# Shaping a nanobody for a TfoX/Sxy family protein

How does a binder hold a surface that mixes oily side chains, positive charges and exposed backbone? Nonpolar groups favor burial, but a polar group that gives up its water needs a new partner. That is the problem at this site on a TfoX/Sxy family protein from Bacillaceae, where strands and loops present methionines and aromatic rings beside lysines and arginines.

Target sequence: MSAEEKYNQIAEQLKVTENASKGSMFGAKCIKINRKVFAMFFKDEMVFKLPPERQQQVLALEGVHHFEPMPGRPMKDWISVPHQGQWEELALEALNFIKVNA

Starting nanobody: QVQLVESGGGLVQAGGSLRLSCAASGFTSDYADLYWYRQAPGKEREWVAAIYTVINEIRYADSVKGRFTISRDNAKNTVYLQMNSLKPEDTAVYYCNVKGLSRNGLELDYWGQGTQVTVSA

Predicted structure:
């Protein structure tokens, strides 16, 4: 399954099960809840807004890095994850985080 | 406070040209997505052109490709739409739209008031 196909599957599942919505941000696909973006698909990776302690845990995995949409300009609290196997769990965590932190 | 002010609309004969401007104030995102939309009387608002600043891409609706050019002047914080070879079907109110993302993940979506473009046969 391609990265984009996996993303589309996750986005559709969250739309149906969690009442999330699909959108576009920075020219990339994104997923929103209550007008807040919590996940994006960017350059074949998923990008998540995560709690600080989870950020540190996930960053320890190989290839995971801070989201840097413009060179030298990382976005605080946004983590880019290349590992498709982690995406479903992280998407739900990001969704739940953004819902509580209105 | 963010404001978008369009200008440059007017009446023009078919085959003519107009340049629309959208001056933005109170908005300082380097990550903004920049759009032009238009709405003809009795029709749904439709997308015309976009600059996706982050991915450095420019895209156009099929109906305007080759005739319209979107551009930006970063020093003036202004977005332009150069409209050439205008047709009566291009008659509409043209809207500037800027999308961004706040630090808290909130989708920011700003619209101008629109500028009328009328293309006579």

None of these binders has been made or tested, so all structures and binding outcomes are computed. Numbering is sequential along each chain, rather than following an antibody scheme. Each round mutates the best design so far, called the reference. Mutations are always in the binder, whose binding loops are CDR1, CDR2 and CDR3.

## Round 1

Problem: Do Asp33 to Tyr, Val54 to Met, Ile55 to Val and Leu106 to Asp make a better binder?

Solution: No, a far worse one is predicted, and the starting design remains the reference. No reliable complex emerges. Originally, Asp33 in CDR1 hydrogen-bonds to the target's Phe26 backbone, Val54 and Ile55 in CDR2 cover its Phe42, and Leu106 in CDR3 leans on its Arg35. With all these disturbed together, no single mutation can be blamed.

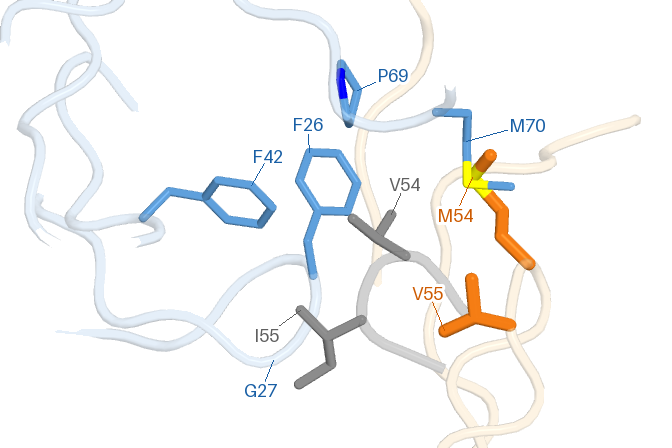
Val54 to Met and Ile55 to Val, overlaid on the earlier pose near target Phe26, Gly27 and Phe42, with old side chains gray, new ones orange and target residues blue. The close-ups each come from a single predicted structure, whose polar contacts are dashed; the text follows the consensus of the predictions, so the two can differ.

## Round 2

Problem: What happens to binding with Tyr52 to Phe and Asn104 to Asp?

Solution: It is predicted to go up, and both mutations enter the reference. CDR2 residue 52 rests against the target's Gly27 with or without its hydroxyl. CDR3 residue 104 still only grazes the target's Lys36, Lys49 and Ile98. A negative charge near lysines may help, though the contacts show no clear cause.

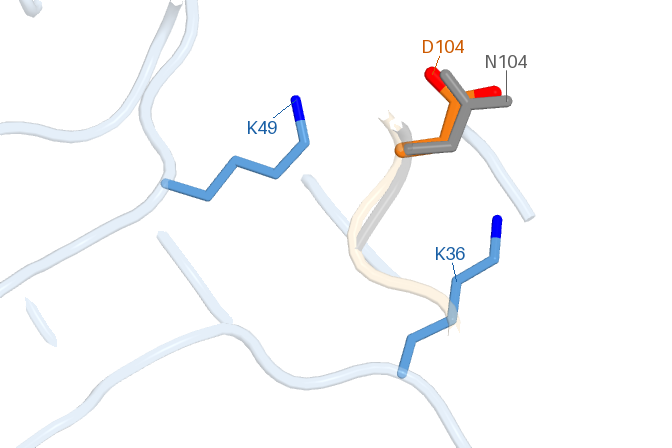
Asn104 to Asp beside target Lys36 and Lys49.

## Round 3

Problem: Better, worse or tie for Ala32 to Tyr, Phe52 to Tyr, Thr53 to Val and Arg103 to Pro?

Solution: A predicted tie, so the reference stands. In CDR3, Pro103 makes a backbone hydrogen bond to the target's Lys49, which arginine only brushed. Meanwhile, the binder's Val54 and Ile55 lose contact with the target's Phe42 and Gly27, respectively. The gain and losses may cancel.

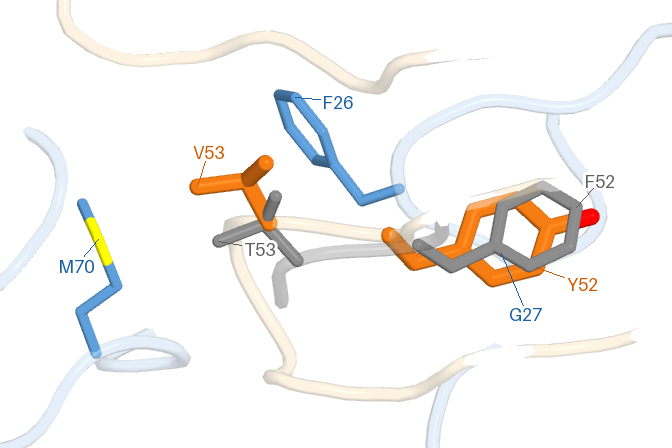
Phe52 to Tyr and Thr53 to Val near target Phe26, Gly27 and Met70.

## Round 4

Problem: Do Tyr31 to Phe, Arg59 to Gln and Leu101 to Phe improve binding, or are they a liability?

Solution: They are a predicted liability and are dropped. In CDR1, Phe31 keeps tyrosine's packing but cannot hydrogen-bond to the target's Arg73 backbone. In CDR3, Leu101 nestles among the target's Met25, Phe26, Val37 and Trp78, whereas phenylalanine loses Trp78. A flat ring may fit there less well than a branched chain.

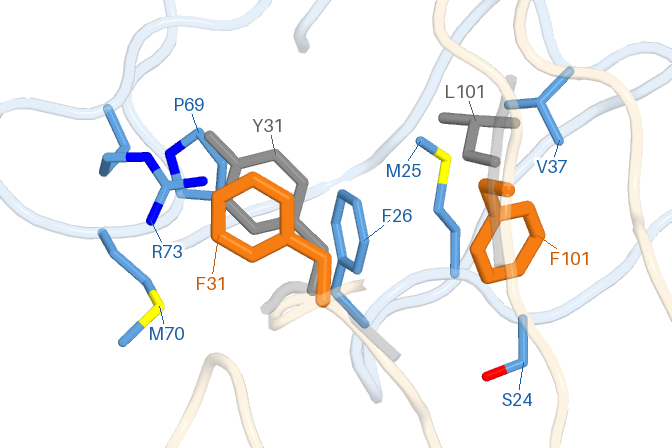
Tyr31 to Phe and Leu101 to Phe among target Met25, Phe26, Val37, Pro69 and Arg73.

## Round 5

Problem: Are Phe52 to Tyr, Leu101 to Gln and Asp104 to Phe expected to enhance or reduce affinity?

Solution: They are expected to reduce it sharply, and none is kept. Gln101 hydrogen-bonds to the target's Trp78 but abandons its Phe26 and Val37. Phe104 sits away from Lys36 and Lys49 of the target, and the binder's Gly105 loses its backbone bond to Val37. CDR3 appears to shift, perhaps because a polar amide suits leucine's oily seat poorly.

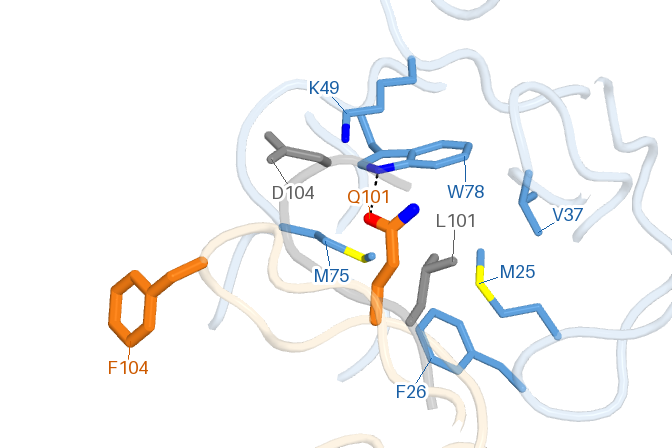
Leu101 to Gln and Asp104 to Phe near target Met25, Val37, Lys49 and Trp78.

## Round 6

Problem: Plainly, do Tyr31 to Phe, Gly105 to Leu and Glu107 to Leu help or harm binding?

Solution: They do heavy predicted harm and are discarded. The variant has no dependable placement. In the reference, Gly105 and Glu107 pair backbone to backbone with the target's Val37 and Arg35, and Glu107 forms a salt bridge with its Lys32. Leucines remove that charge and glycine's flexibility, which may undo the pairing.

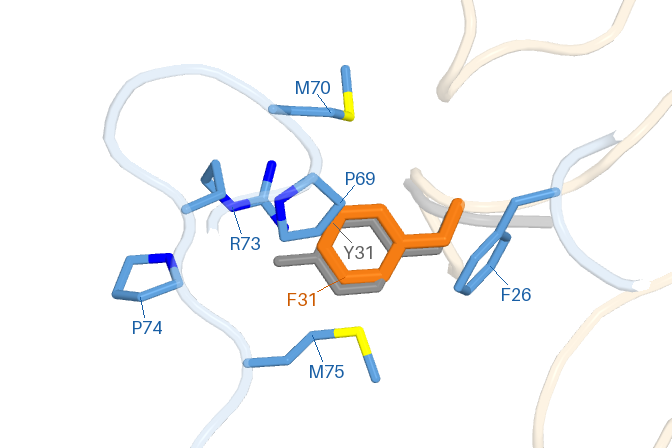
Tyr31 to Phe near target Phe26, Pro69, Met70 and Arg73.

## Round 7

Problem: Do Ser29 to Asp, Tyr31 to Phe, Arg103 to Pro and Leu106 to Arg make a better binder?

Solution: No, it is predicted to be about the same, and the reference holds. Phe31 trades a hydrogen bond for contact with the target's Met75, Pro103 bonds to its Lys49, and Asp29 finds no steady partner. Arg106 brings positive charge near the target's Arg35 and Lys36, possibly offsetting any gain.

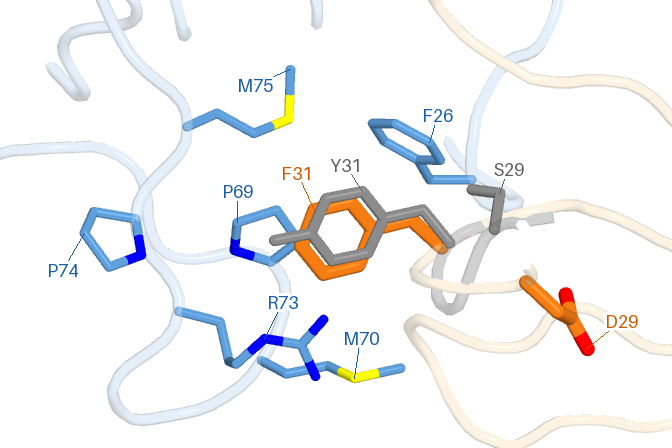
Tyr31 to Phe and Ser29 to Asp, with target Phe26, Arg73 and Met75.

## Round 8

Problem: What happens to binding with Ala32 to Tyr, Phe52 to Tyr, Gly100 to Leu and Arg103 to Pro?

Solution: It likely stays put in the prediction, so nothing is adopted. Pro103 again bonds to the target's Lys49, but the binder's Tyr31 slips off Pro69 and Met70. Tyr32 and Leu100 merely skim the target's Phe26 and Met25, so their bulk seems to add little.

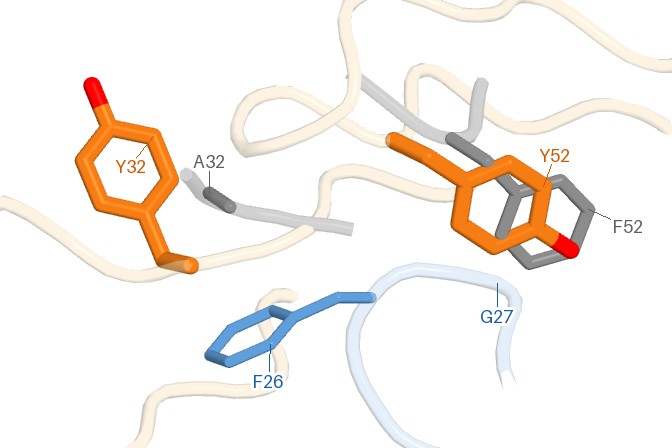
Phe52 to Tyr and Ala32 to Tyr beside target Phe26 and Gly27.

## Round 9

Problem: Better, worse or tie for Tyr31 to Phe, Ser102 to Ala and Arg103 to Pro?

Solution: Better, by prediction, and all three join the reference. Phe31 gives up the hydrogen bond but reaches the target's Met75, as does the binder's Leu101. Pro103 bonds to the target's Lys49, Asp104 gains a salt bridge with its Lys36, and residue 102 still has no steady contact. Proline may stiffen CDR3 while removing a positive charge near lysines, though the credit is shared.

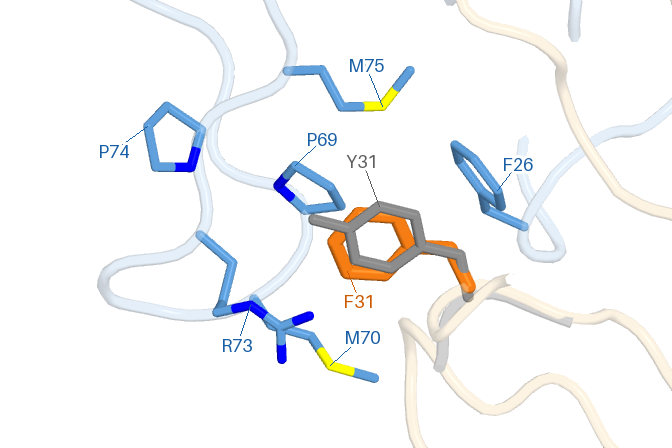
Tyr31 to Phe among target Phe26, Pro69, Met70, Arg73 and Met75.

## Round 10

Problem: Do Lys99 to Leu, Gly100 to Gln and Leu106 to Arg improve binding, or are they a liability?

Solution: Neither; they are predicted to be neutral and are set aside. In CDR3, Leu99 settles against the target's Met25, where lysine had no steady contact. Arg106 leaves the target's Arg35, and the bridge from Asp104 to its Lys36 disappears. Better packing may be paying for poorer charge pairing.

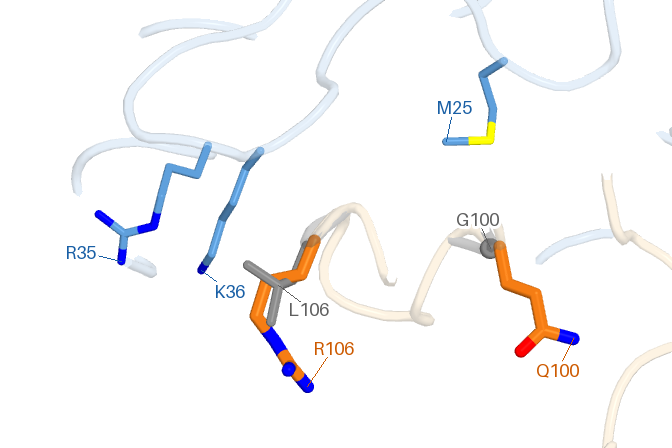
Leu106 to Arg and Gly100 to Gln near target Met25, Arg35 and Lys36.

## Round 11

Problem: Are Asp33 to Thr, Thr53 to Val and Leu101 to Arg expected to enhance or reduce affinity?

Solution: A steep reduction is expected, leaving the reference in place. No credible binding mode is found. Threonine may be unable to reproduce Asp33's bond to the target's Phe26 backbone, while arginine would bring charge into the nonpolar patch around its Met25 and Val37. Either could be costly.

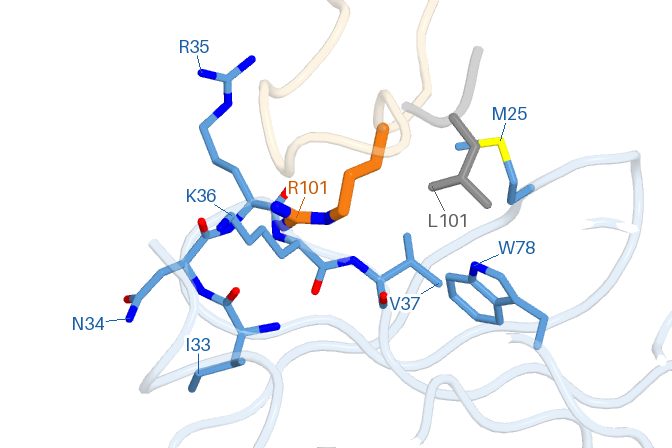
Leu101 to Arg, overlaid on the earlier pose near target Met25, Val37 and Trp78.

## Round 12

Problem: In plain terms, do Asp33 to Asn and Leu106 to Glu help or harm binding?

Solution: They are predicted to harm it greatly, and neither is kept. The binder's position becomes uncertain. Asparagine has aspartate's shape without its charge, which may weaken the bond to the target's Phe26. Glutamate might seem suited to the target's Arg35 and Lys36, but it replaces a leucine lying against them. The two effects cannot be separated.

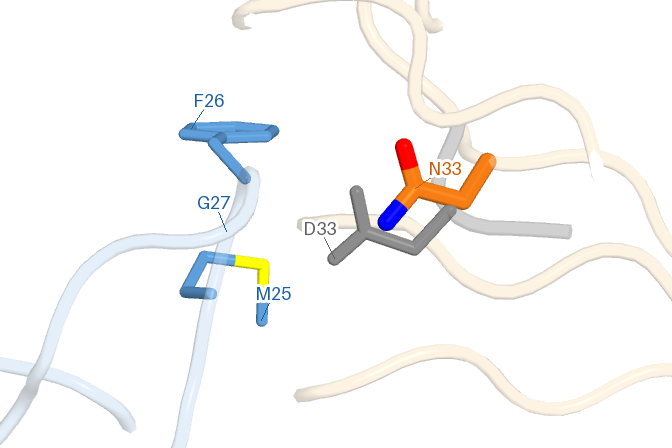
Asp33 to Asn beside target Met25, Phe26 and Gly27.

## Round 13

Problem: Do Asp33 to Ser, Thr53 to Ser, Val54 to Thr and Leu101 to Phe make a better binder?

Solution: No, the prediction is far worse, so the reference stays. The complex cannot be modelled with confidence. The binder's Asp33, Val54 and Leu101 all normally meet the target's Phe26. Shortening the first, making the second polar and enlarging the third plausibly spoils that shared fit.

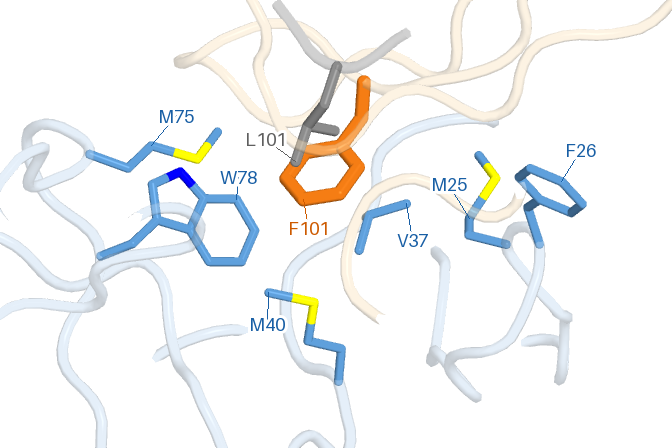
Leu101 to Phe among target Met25, Phe26, Val37 and Trp78.

## Round 14

Problem: What happens to binding with Asp33 to Gly, Phe52 to Gln and Pro103 to Asn?

Solution: It is predicted to fall a long way, and the variant is dropped. Gly33 loses the hydrogen bond to the target's Phe26, Gln52 leaves its Gly27, and the binder's Phe31 slides off Met70 and Arg73. Asn103 adds a backbone bond to the target's Trp78, apparently too little to compensate.

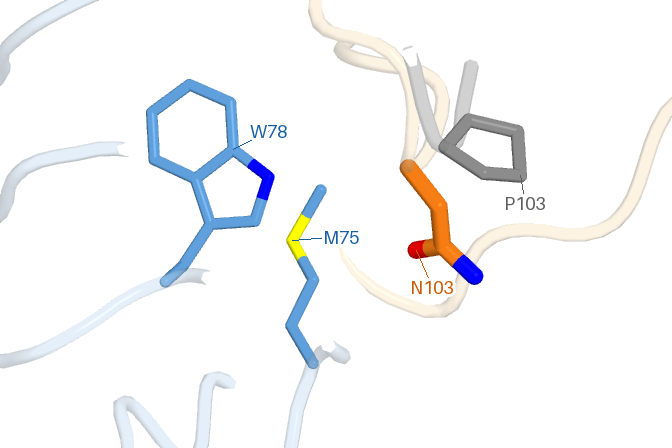
Pro103 to Asn near target Met75 and Trp78.

## Round 15

Problem: Better, worse or tie for Asp33 to Tyr, Leu101 to Val, Asp104 to Glu and Gly105 to Tyr?

Solution: Far worse, as computed, and none carries forward. Without a trustworthy structure, reasons are tentative. Valine shortens the reach toward the target's Trp78, while bulky tyrosines replace residues that bond to the backbone of its Phe26 and Val37.

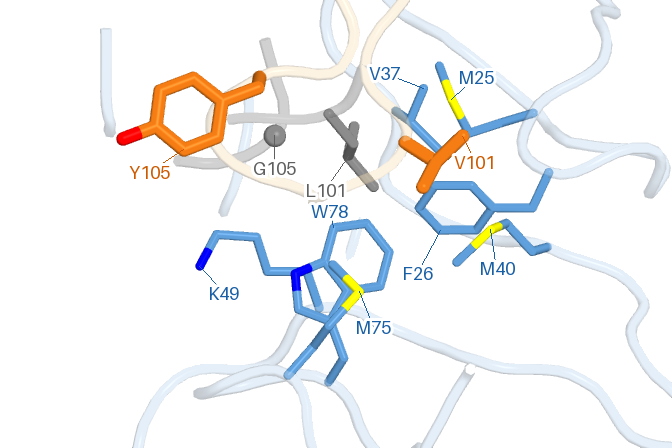
Leu101 to Val and Gly105 to Tyr, overlaid on the earlier pose near target Phe26, Val37 and Trp78.

## Round 16

Problem: Do Ser29 to Asp, Thr53 to Pro, Lys99 to Leu and Gly100 to Gln improve binding, or are they a liability?

Solution: They improve predicted binding, and all four enter the reference. Leu99 gains contact with the target's Met25, a natural nonpolar match. Asp29 has no steady partner, while Pro53 and Gln100 only brush the target's Met70 and Met25. Unlike in round 10, the binder keeps Leu106 and its bridge to Lys36, which may let the added packing count. Effects on loop shape could also contribute.

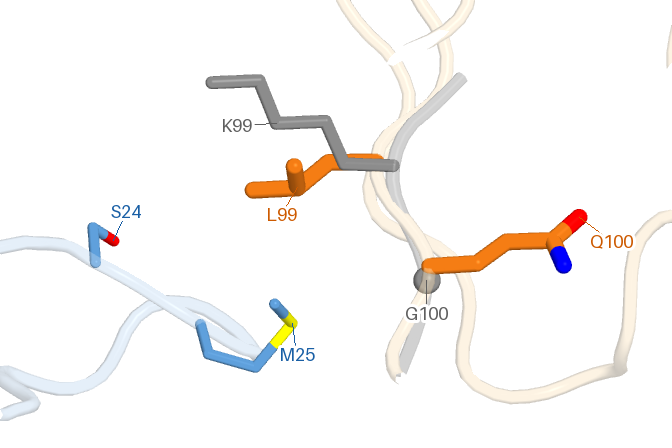
Lys99 to Leu and Gly100 to Gln beside target Ser24 and Met25.

## Round 17

Problem: Are Phe31 to Pro, Ala32 to Pro, Phe52 to Tyr and Leu106 to Arg expected to enhance or reduce affinity?

Solution: They are expected to reduce it severely and are not retained. Pro31 gives up all the ring's contacts, from the target's Phe26 to its Met75, and adjacent prolines may distort CDR1. The bridge from Asp104 to the target's Lys36 also breaks. A new one from Asp29 to its Arg73 does not rescue the design.

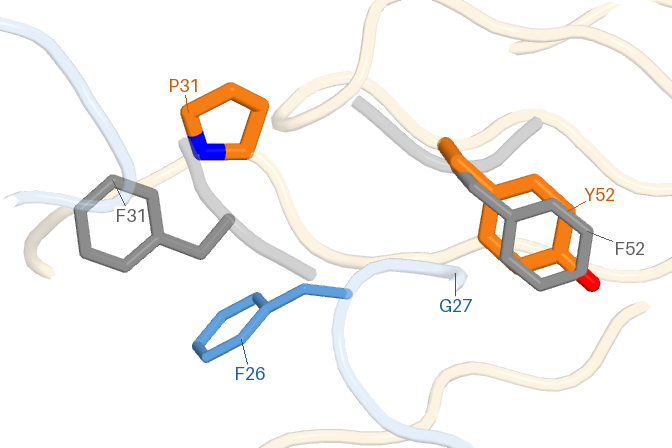
Phe31 to Pro and Phe52 to Tyr near target Phe26 and Gly27, with the old binder overlaid on the new pose.

## Round 18

Problem: Simply put, do Asp33 to Tyr and Phe52 to Tyr help or harm binding?

Solution: The predicted harm is large, and the reference is unchanged. No convincing complex appears. Tyr52 is compatible with modelled binding in the starting design and in rounds 3 and 8. Suspicion therefore falls on Tyr33, a large ring where a small carboxylate meets the target's Phe26 backbone.

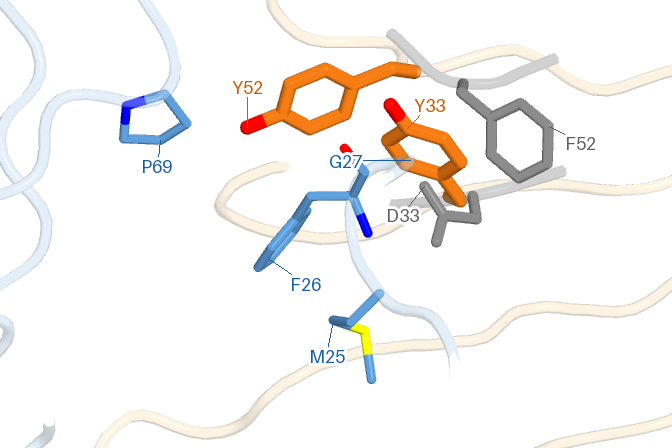
Asp33 to Tyr and Phe52 to Tyr near target Met25, Phe26, Gly27 and Pro69.

## Round 19

Problem: Do Phe31 to Leu, Val54 to Pro and Leu99 to Lys make a better binder?

Solution: No, a worse one is predicted, and they are left out. Leu31 loses the target's Phe26 and Met75, suggesting that a ring spans this patch better. Pro54 keeps valine's contacts, and Lys99 still touches the target's Met25 while adding a hydrogen bond to its Ser24 backbone.

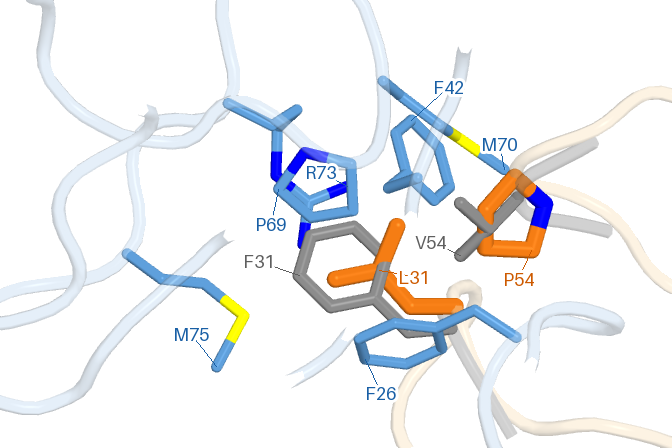
Phe31 to Leu and Val54 to Pro among target Phe26, Phe42, Pro69 and Met75.

## The overall design

The best design comes from round 16 and carries the mutations of rounds 2, 9 and 16. Its predicted binding is far better than the start's, with a confidently modelled interface.

Final nanobody: QVQLVESGGGLVQAGGSLRLSCAASGFTDDFADLYWYRQAPGKEREWVAAIFPVINEIRYADSVKGRFTISRDNAKNTVYLQMNSLKPEDTAVYYCNVLQLAPDGLELDYWGQGTQVTVSA

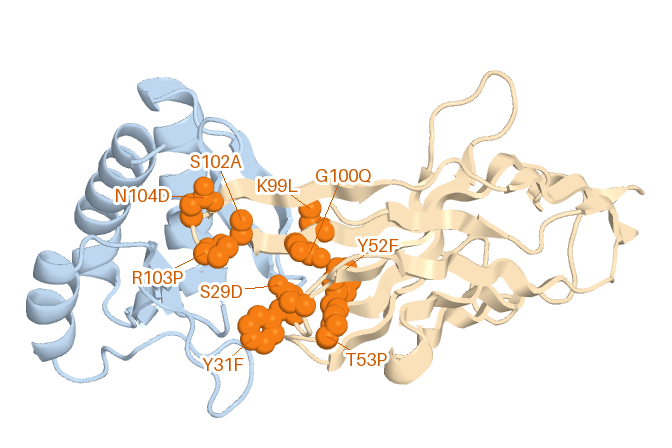
The whole final complex, with the target pale blue, the binder pale orange and side chains that differ from the start as orange spheres.

## What this target wants

The predictions favor surrounding the target's Phe26 with the binder's Phe31, Phe52, Val54 and Leu101. An aromatic ring at 31 also spans the target's Pro69, Met70, Arg73 and Met75, while Val54 and Ile55 cover its Phe42 and Leu99 meets its Met25. Asp33 supplies the hydrogen bond to the Phe26 backbone. Every variant replacing Asp33 or Leu101 has poorer predicted binding, though each carries other mutations too.

Along CDR3, the predictions favor Pro103 bonding through its backbone to the target's Lys49, Gly105 and Glu107 pairing with its backbone, and Leu106 lying against its Arg35 and Lys36. The binder's acidic Asp30, Asp104 and Glu107 meet the target's Arg73, Lys36 and Lys32, respectively.

By the same predictions, avoid replacing Asp33, removing the ring at 31, adding bulk at 105, or putting polar or differently sized side chains at 101. Arginine at 106 appears tolerable but shows no benefit.